# Sequence changes in an antibody Fv modelled against DNA topoisomerase III

The target is a Bacillota protein annotated as DNA topoisomerase III, bacteria and conjugative plasmid, and this sequence may be just one of its domains: MFQTERVVIGKCPRCGESVYEGKKNYYCGNRACQFVMWKNDRFFEERGKAFTPKIAAALLKDGKAKVKGLRSMKTGKTYDGTVLLADTGGKYVNYRVEQRGKN

The starting binder is an antibody Fv: VH: DVQLVESGGGLVQPGGSRKLSCAASGFTSNIPAIHWVRQAPEMGLEWVAYIYLGGRFSYYGDTVKGRFTISRDNPKNTLFLQMTSLRSEDTAMYYCARFGIKDGLLTQAMEYWGQGTSVTVSS VL: NIMLTQSPSSLAVSAGERVTMSCKSTQSLLYSFDGKNYLAWYQQKPGQSPKLLIYWASTRASGVPDRFTGSGSGTDFTLTINSVQPEDLAVYYCHQSFNGNTFGGGTKLEIK

A model of the two together, with the target as the first chain:
């Protein structure tokens, strides 16, 4: 009944085609593009946070996602922050936490 | 065949502005990214910026962030690099370049290069 | 922030000799999910645009003579020219596209 329908979570930041939720990743349907975000990416695992479809969809929509309960790699304490998509054109898609402003 | 032709270079004063163009032909809609790479005289290659033609984001190297803006005009198959607050260290040959494809996969290697356009920032 | 270091910065050889040059990365360029190293080599002859020689560390681009061989994995990569020809006078750059895009400083090859 629903065997072939893929779940769309957003648009690819590289090619504009649909990004689907897979078993282990969020992947662009355009094979030539090969944009992929892995659910087990070290960025999220090191910060004690599941890389959920909700977070992935926000990254695809806005380039950023407000995330609660990140674990500080330096202190081990939890905090809330904004995660940024850091896709600088390489094969590996990266992420960073937005730094609170200096001047 | 894919062709990339840069234009818009020339002599400009420090603090000035210059808009470079990259005319792209022969590419398909499913290979959307064009990169700008520059080379200062007698120096190596430096990645500057890229934009996906079908995407919503552009990205910049640290040396040009806040001063350079990449944009596109899809009806004309042309990309632009708007440069402002130019400095002498921005003097370079500016290339646009595109990744190749092998067996339907992006290689992540710049197979296609334009001839370059020269920008000289001098008093 | 992946940095690439090429060595030597320059060298001079006679035509017909074998040349090797090195590119070392501060981080692994191996993408474990596809088994590919995202390292490329380019040739730039005087007055010309760069030309792609090798991608995925060891795959020759179309039209590149088979005297050019790329090897290595992870952080250490080598470009070899098995029998240098006079037209190989150029600067050779490595380029990583694993995380961002970075070029090495180049190796200048001169023919004695």
């Amino acid at each position: 009944m629903f065997q072939t329908e893929r779940v769309v979570i957003g648009k690819c930041p590289r090619c504009g085609e649909s990004v689907y939720e897979g078993k282990k990743n969020y992947y662009c349907g355009n094979r030539a593009c090969q944009f992929v975000m892995w659910k087990n990416d070290r960025f999220f695992e090191e910060r004690g946070k599941a890389f959920t479809p909700k977070i992935a969809a926000a990254l695809l929509k806005d380039g950023k996602a407000k995330v609660k309960g990140l674990r500080s790699m330096k202190t081990g304490k939890t905090y809330d922050g904004t995660v940024l998509l850091a896709d600088t054109g390489g094969k590996y898609v990266n992420y960073r936490v937005e730094q609170r402003g200096k001047n | 065949d894919v062709q990339l032709v840069e234009s818009g270079g020339g002599l400009v004063q420090p603090g000035g502005s210059r808009k470079l163009s990259c005319a792209a032909s022969g590419f398909t809609s499913n290979i959307p990214a064009i990169h700008w790479v520059r080379q200062a005289p007698e120096m190596g290659l430096e990645w500057v910026a890229y934009i996906y033609l079908g995407g919503r984001f552009s990205y910049y190297g640290d040396t040009v962030k806040g001063r350079f803006t990449i944009s596109r005009d899809n009806p004309k198959n042309t990309l632009f690099l708007q440069m402002t607050s130019l400095r002498s260290e921005d003097t370079a040959m500016y290339y646009c370049a595109r990744f190749g494809i092998k067996d339907g996969l992006l290689t992540q290697a710049m197979e296609y290069w334009g001839q370059g356009t020269s920008v000289t920032v001098s008093s | 922030n992946i940095m690439l270091t090429q060595s030597p910065s320059s060298l001079a050889v006679s035509a017909g000799e074998r040349v090797t040059m090195s590119c070392k990365s501060t981080q692994s360029l191996l993408y474990s999910f596809d088994g590919k190293n995202y390292l490329a080599w380019y040739q730039q002859k005087p007055g010309q645009s760069p030309k792609l020689l090798i991608y995925w560390a060891s795959t020759r681009a179309s039209g590149v003579p088979d005297r050019f061989t790329g090897s290595g994995s992870g952080t250490d990569f080598t470009l070899t020219i098995n029998s240098v020809q006079p037209e190989d006078l150029a600067v050779y750059y490595c380029h990583q596209s694993f995380n961002g895009n970075t070029f090495g400083g180049g190796t200048k090859l001169e023919i004695k």

Binder residues are labelled HC (heavy chain) or LC (light chain), and unlabelled residues belong to the target. Numbering runs sequentially along each chain. All structures and binding changes here are computed, and none is measured in the lab.

The site consists mostly of loops. In the starting model, HC CDR2 meets Pro13 and Arg14, HC CDR3 lies along Arg31 to Gln34, and both chains share the loop from Asp87 to Tyr92. LC CDR1 reaches Trp38 on a strand. Each variant is built from and compared with the current lead, initially the starting Fv.

## HC L105G and LC F98N

Combining HC L105G with LC F98N leaves predicted binding about the same, so the lead stays.

HC Leu105 rests against Arg31 and Gln34, whereas glycine only grazes Gln34. LC Asn98 keeps the phenylalanine's contact with Tyr92 and its backbone hydrogen bonds to Lys91 and Tyr92, which need no particular side chain. HC Leu106 loses its packing, while HC Gln108 gains a hydrogen bond to the Gly89 backbone. Such losses and gains may offset each other.

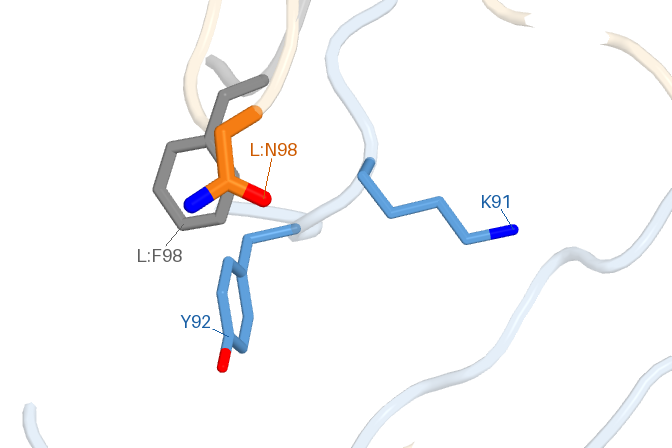
LC F98N beside Lys91 and Tyr92, with the old side chain in gray, the new one in orange and target residues in blue. Each close-up shows one of several predicted models, with close polar atoms joined by dashes; the text counts only contacts that most of the models share.

## LC F33Y and LC Y38R

The variant with LC F33Y and LC Y38R is a far poorer predicted binder and is dropped.

In the lead, LC Phe33 lies against Trp38 and LC Tyr38 against Lys91. The variant cannot be placed reliably, so its contacts are unknown. Arginine would bring a positive charge next to Lys91, a plausible problem, though this pair alone cannot assign the blame.

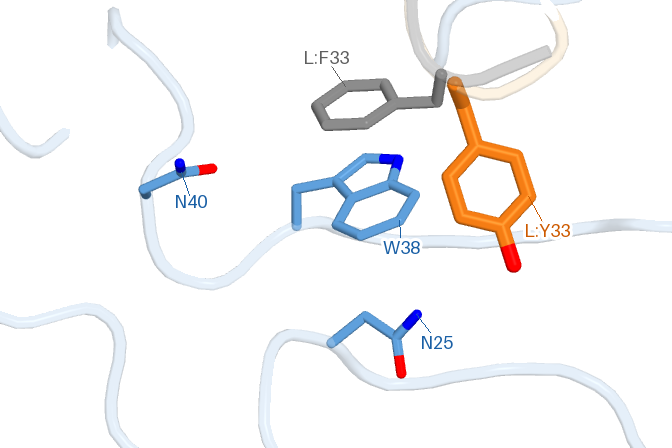
LC F33Y near Asn25, Trp38 and Asn40, with the variant superimposed on the lead's pose.

## HC F57I and LC F33L

HC F57I together with LC F33L also gives a much poorer predicted binder, and neither is kept.

HC Phe57 covers Pro13, Asp62 and Gly63, but isoleucine only skims that area. LC Leu33 still meets Trp38, and HC Tyr50 loses its hydrogen bond to the Gly89 backbone. Both mutations trade a flat ring for a smaller, branched side chain, which may cover these surfaces less well.

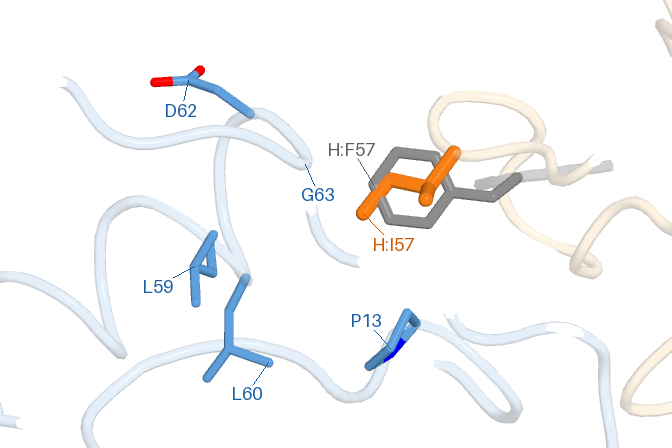
HC F57I with Pro13, Leu59, Leu60, Asp62 and Gly63.

## LC F33Y and LC F98Y

With LC F33Y and LC F98Y, the Fv is a better predicted binder and becomes the current lead.

LC Tyr33 keeps a ring against Trp38 and adds a hydrogen bond to Asn40. LC Tyr98 preserves the existing contacts with Lys91 and Tyr92. Elsewhere, LC Tyr31 gains contact with Tyr92, and HC Leu106 loosens from Ala32. The Asn40 bond is an attractive explanation, although neither mutation is tested alone. Since LC F33Y is accommodated here, LC Y38R looks the likelier cause of the earlier loss.

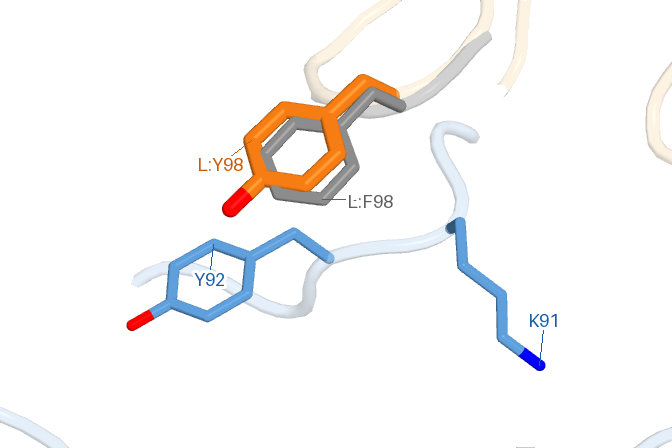
LC F98Y next to Lys91 and Tyr92.

## HC L106P and LC Y33K

A far poorer predicted binder results from HC L106P with LC Y33K, and the lead is unchanged.

HC Leu106 makes only light contact with Ala32 to Gln34, and proline just brushes Ala32, though it could constrain the CDR3 backbone. LC Lys33 reaches Trp38 but gives up the ring and the Asn40 bond. HC Lys65 also ends up near the like-charged Arg96. Any of these changes might contribute.

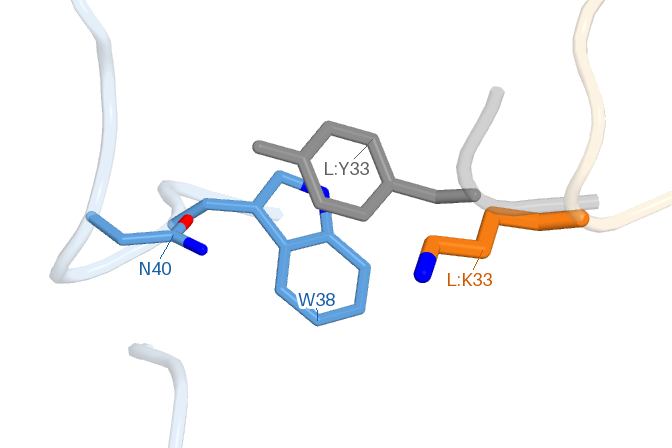
LC Y33K with Trp38 and Asn40.

## HC I31T and HC S58P

HC I31T paired with HC S58P yields a better predicted binder, and both are carried forward.

HC Ile31 has no consistent contact with the target. Threonine, similarly branched but bearing a hydroxyl, hydrogen-bonds to Asn30 and sits against Ala32. HC Leu106 regains Ala32, while HC Arg56 loses its bond to the Lys61 backbone. Neither serine nor proline at HC 58 steadily touches the target, so any effect there is probably indirect, perhaps through loop shape.

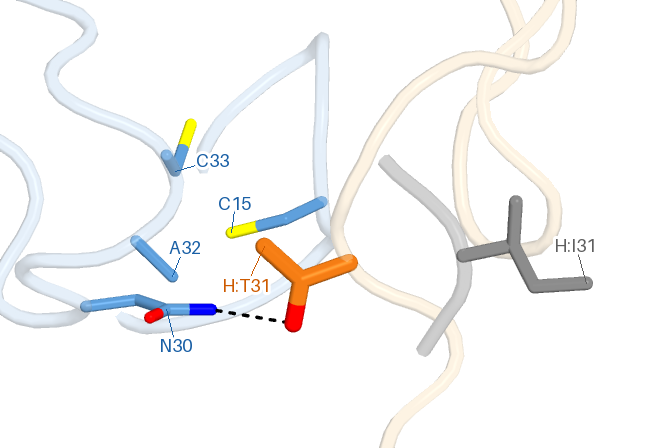
HC I31T among Cys15, Asn30, Ala32 and Cys33.

## LC Y33W and LC N101K

Introducing LC Y33W and LC N101K makes a much poorer predicted binder, so both are discarded.

LC Trp33 retains contact with Trp38 but loses the Asn40 bond. LC Lys101 hydrogen-bonds to the backbone of Thr88 and Gly89, which the asparagine only grazes. These new bonds evidently do not compensate. The bulkier ring may fit badly, or the lysine's charge may be costly to bury.

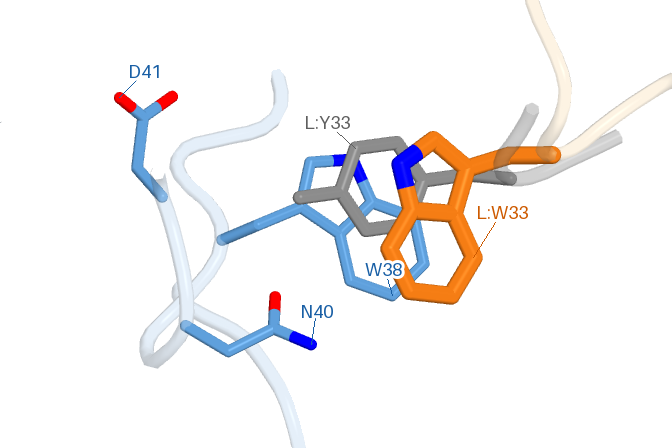
LC Y33W near Trp38, Asn40 and Asp41.

## HC I101L and HC G104P

The pair HC I101L and HC G104P is a far poorer predicted binder and is set aside.

Before and after, HC 101 only brushes Ala32, and HC 104 only brushes Arg31 and Ala32. Elsewhere, HC Leu106 loses its packing with Ala32, and LC Asn99 loses a hydrogen bond to Thr88. Direct contacts explain little, but proline forbids many backbone angles open to glycine and could reshape CDR3.

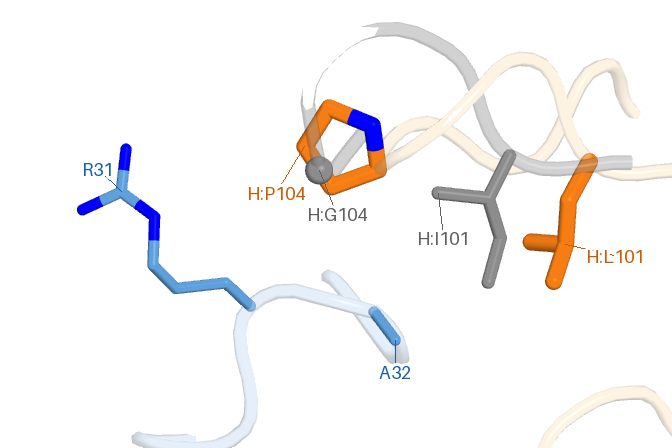
HC G104P and HC I101L beside Arg31 and Ala32.

## HC I101L and LC N101Y

HC I101L with LC N101Y produces a better predicted binder, which takes over as the current lead.

HC Leu101 stays at the fringe. LC Tyr101 turns the asparagine's faint contact into packing against Gly89 and Gly90, plus a hydrogen bond to the Gly89 backbone. Glycines leave their backbone exposed, which may suit a flat ring. HC Pro32 and HC Tyr52 also engage Ala32, and HC Tyr59 reaches Arg14. The tyrosine is the likelier contributor, and the tolerance of HC I101L here points to HC G104P in the previous variant.

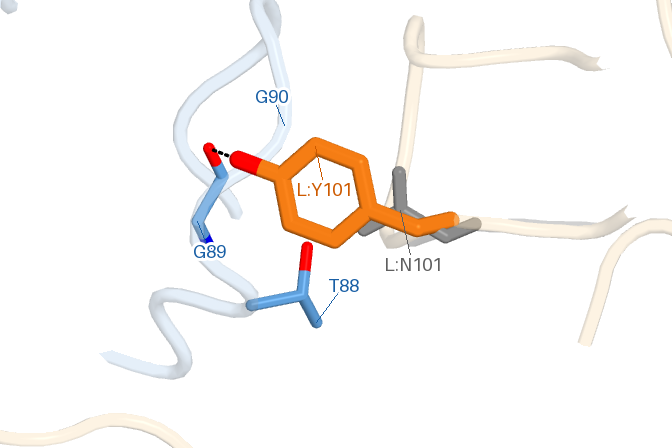
LC N101Y with Thr88, Gly89 and Gly90.

## HC Q108T and LC N99E

Together, HC Q108T and LC N99E give a poorer predicted binder, and the lead stands.

HC Gln108 lightly touches Arg14 and Gly89 to Lys91, while the shorter threonine makes no stable contact. LC Asn99 hydrogen-bonds to Thr88 and Asn94. Glutamate bonds to and rests against Asn94 but lets go of Thr88. Asparagine's amide can both donate and accept hydrogen bonds, which may suit it better to linking these residues.

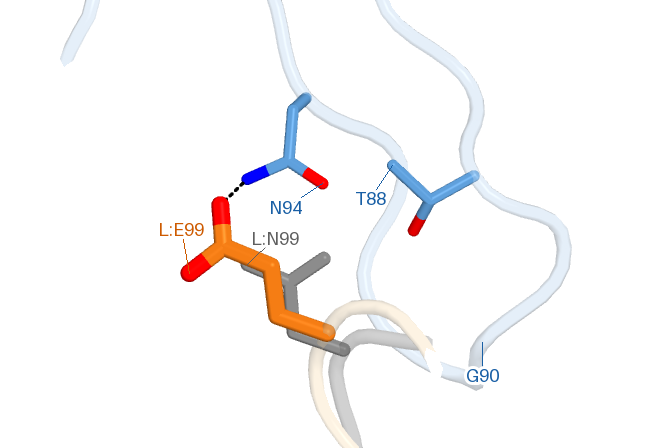
LC N99E near Thr88, Gly90 and Asn94.

## HC F57Y and HC L105F

Predicted binding is essentially unchanged by HC F57Y and HC L105F, so neither is adopted.

HC Tyr57 has less contact with Pro13 than phenylalanine does. HC Phe105 settles against Arg31 and Gln34, where the lead's leucine only skims Gln34, and the HC Ser29 backbone gains a bond to Asn30. The effects may cancel. With glycine and phenylalanine both appearing in neutral variants, HC 105 seems permissive.

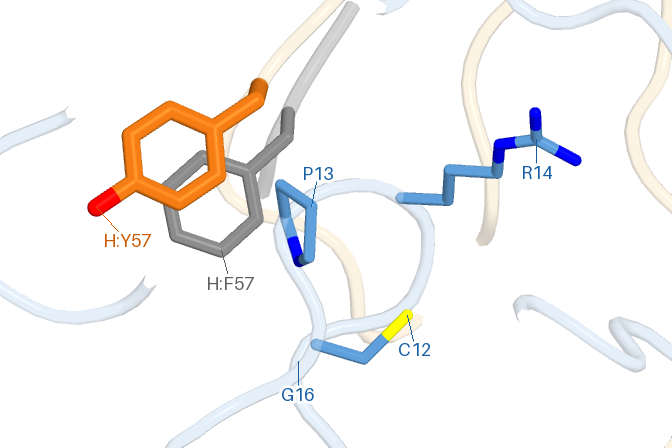
HC F57Y with Cys12, Pro13, Arg14 and Gly16.

## HC Y59K and LC Y31A

The variant carrying HC Y59K and LC Y31A is a far poorer predicted binder and goes no further.

HC Tyr59 spans Arg14 and Asp87 to Gly89, hydrogen-bonding to Asp87. LC Tyr31 hydrogen-bonds to Trp38 and lies against Lys91 and Tyr92. No dependable pose emerges for the variant, plausibly because both well-connected rings go at once.

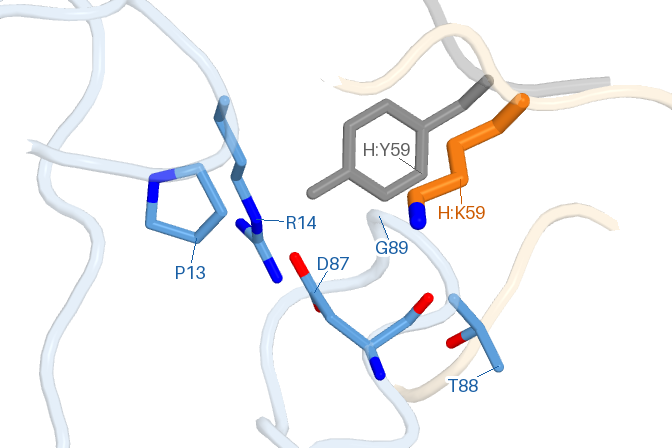
HC Y59K near Pro13, Arg14, Asp87, Thr88 and Gly89, with the variant superimposed on the lead's pose.

## LC Y31S and LC Y101V

LC Y31S combined with LC Y101V is a much poorer predicted binder, leaving the lead in place.

LC Ser31 touches and hydrogen-bonds to Tyr92 but no longer engages Trp38 or Lys91. LC Val101 loses the Gly89 bond and only grazes Thr88 to Gly90. HC Tyr59 also loses contact with Arg14 and Gly89. Despite new contacts around Lys91 and Tyr92, the smaller side chains seem unable to match the tyrosines' reach.

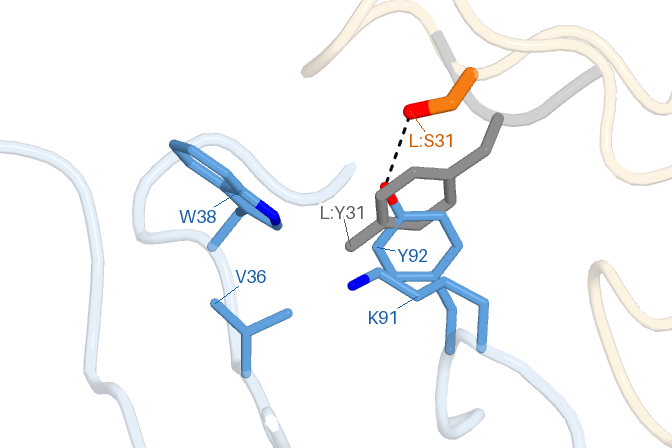
LC Y31S among Val36, Trp38, Lys91 and Tyr92.

## HC G55E and LC Y33L

With HC G55E and LC Y33L, the Fv is a far poorer predicted binder, and both are rejected.

HC Gly55 lightly touches Arg14 to Gly16, whereas glutamate only brushes Pro13 and forms no salt bridge with Arg14. LC Leu33 keeps Trp38 but cannot hydrogen-bond to Asn40. HC Tyr52 and HC Tyr59 lose contacts too, suggesting that CDR2 may be disturbed as well.

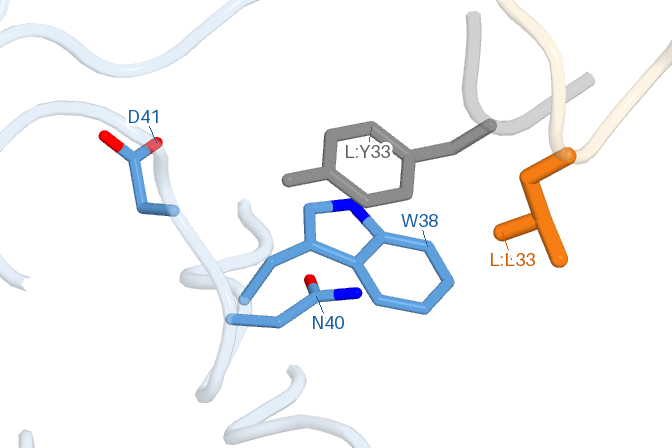
LC Y33L beside Trp38, Asn40 and Asp41.

## HC G55A and LC Y31K

HC G55A plus LC Y31K likewise makes a much poorer predicted binder, so the lead is retained.

The model offers no reliable placement for this variant. Lysine would replace the ring linking Trp38, Lys91 and Tyr92 with a positive charge near Lys91. Alanine could also crowd Arg14 to Gly16 or strain the CDR2 turn, and the two effects cannot be separated.

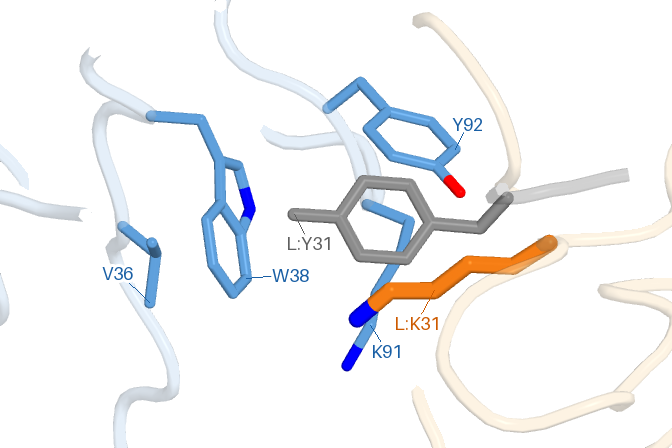
LC Y31K with Val36, Trp38, Lys91 and Tyr92.

## HC Y59H and LC Y33I

A far poorer predicted binder comes from HC Y59H with LC Y33I, and neither is kept.

HC His59 hydrogen-bonds to the Asp87 backbone but lacks the tyrosine's packing across Arg14 and Asp87 to Gly89. LC Ile33 touches Trp38 without bonding to Asn40, and LC Tyr31 loses Tyr92. Each replacement does only part of a tyrosine's job, which may explain the drop.

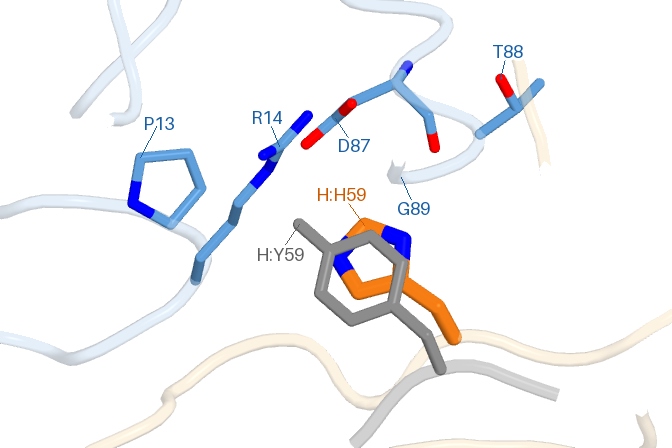
HC Y59H near Pro13, Arg14, Asp87, Thr88 and Gly89.

## The resulting Fv

The best design is the lead from HC I101L and LC N101Y, which also carries HC I31T, HC S58P, LC F33Y and LC F98Y. It is a far better predicted binder than the start, with a confidently modelled interface, although that interface no longer includes the HC Thr31 bond to Asn30.

Its sequence is: VH: DVQLVESGGGLVQPGGSRKLSCAASGFTSNTPAIHWVRQAPEMGLEWVAYIYLGGRFPYYGDTVKGRFTISRDNPKNTLFLQMTSLRSEDTAMYYCARFGLKDGLLTQAMEYWGQGTSVTVSS VL: NIMLTQSPSSLAVSAGERVTMSCKSTQSLLYSYDGKNYLAWYQQKPGQSPKLLIYWASTRASGVPDRFTGSGSGTDFTLTINSVQPEDLAVYYCHQSYNGYTFGGGTKLEIK

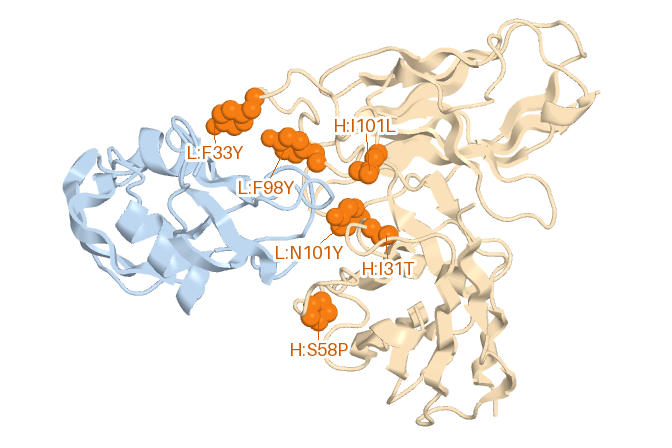
The whole final complex, with the target in pale blue, the binder in pale orange and side chains that differ from the start as orange spheres.

## What this target wants from a binder

Because mutations come in pairs, single-position preferences are inferences. The predictions chiefly favor tyrosines that both pack and hydrogen-bond: LC Tyr31 at Trp38, Lys91 and Tyr92, LC Tyr33 at Trp38 and Asn40, LC Tyr101 at Gly89 and Gly90, and HC Tyr59 at Arg14 and Asp87 to Gly89.

They also favor keeping LC Tyr38 against Lys91, LC Asn99 between Thr88 and Asn94, and a ring at HC 57 by Pro13. The backbone of LC 97, 98 and 100 bonds to the Thr88 to Tyr92 loop, while HC Pro32, HC Tyr52 and HC Leu106 meet Ala32. Side chains at HC 105 and LC 98 appear freer to vary.

The predictions disfavor shrinking the key tyrosines, placing positive charge near Lys91, replacing HC Gly55, and putting proline at HC 104 or 106. At LC 33, every variant with leucine, isoleucine, lysine or tryptophan is a much poorer predicted binder despite still touching Trp38, so the predictions favor tyrosine, which reaches Asn40 as well.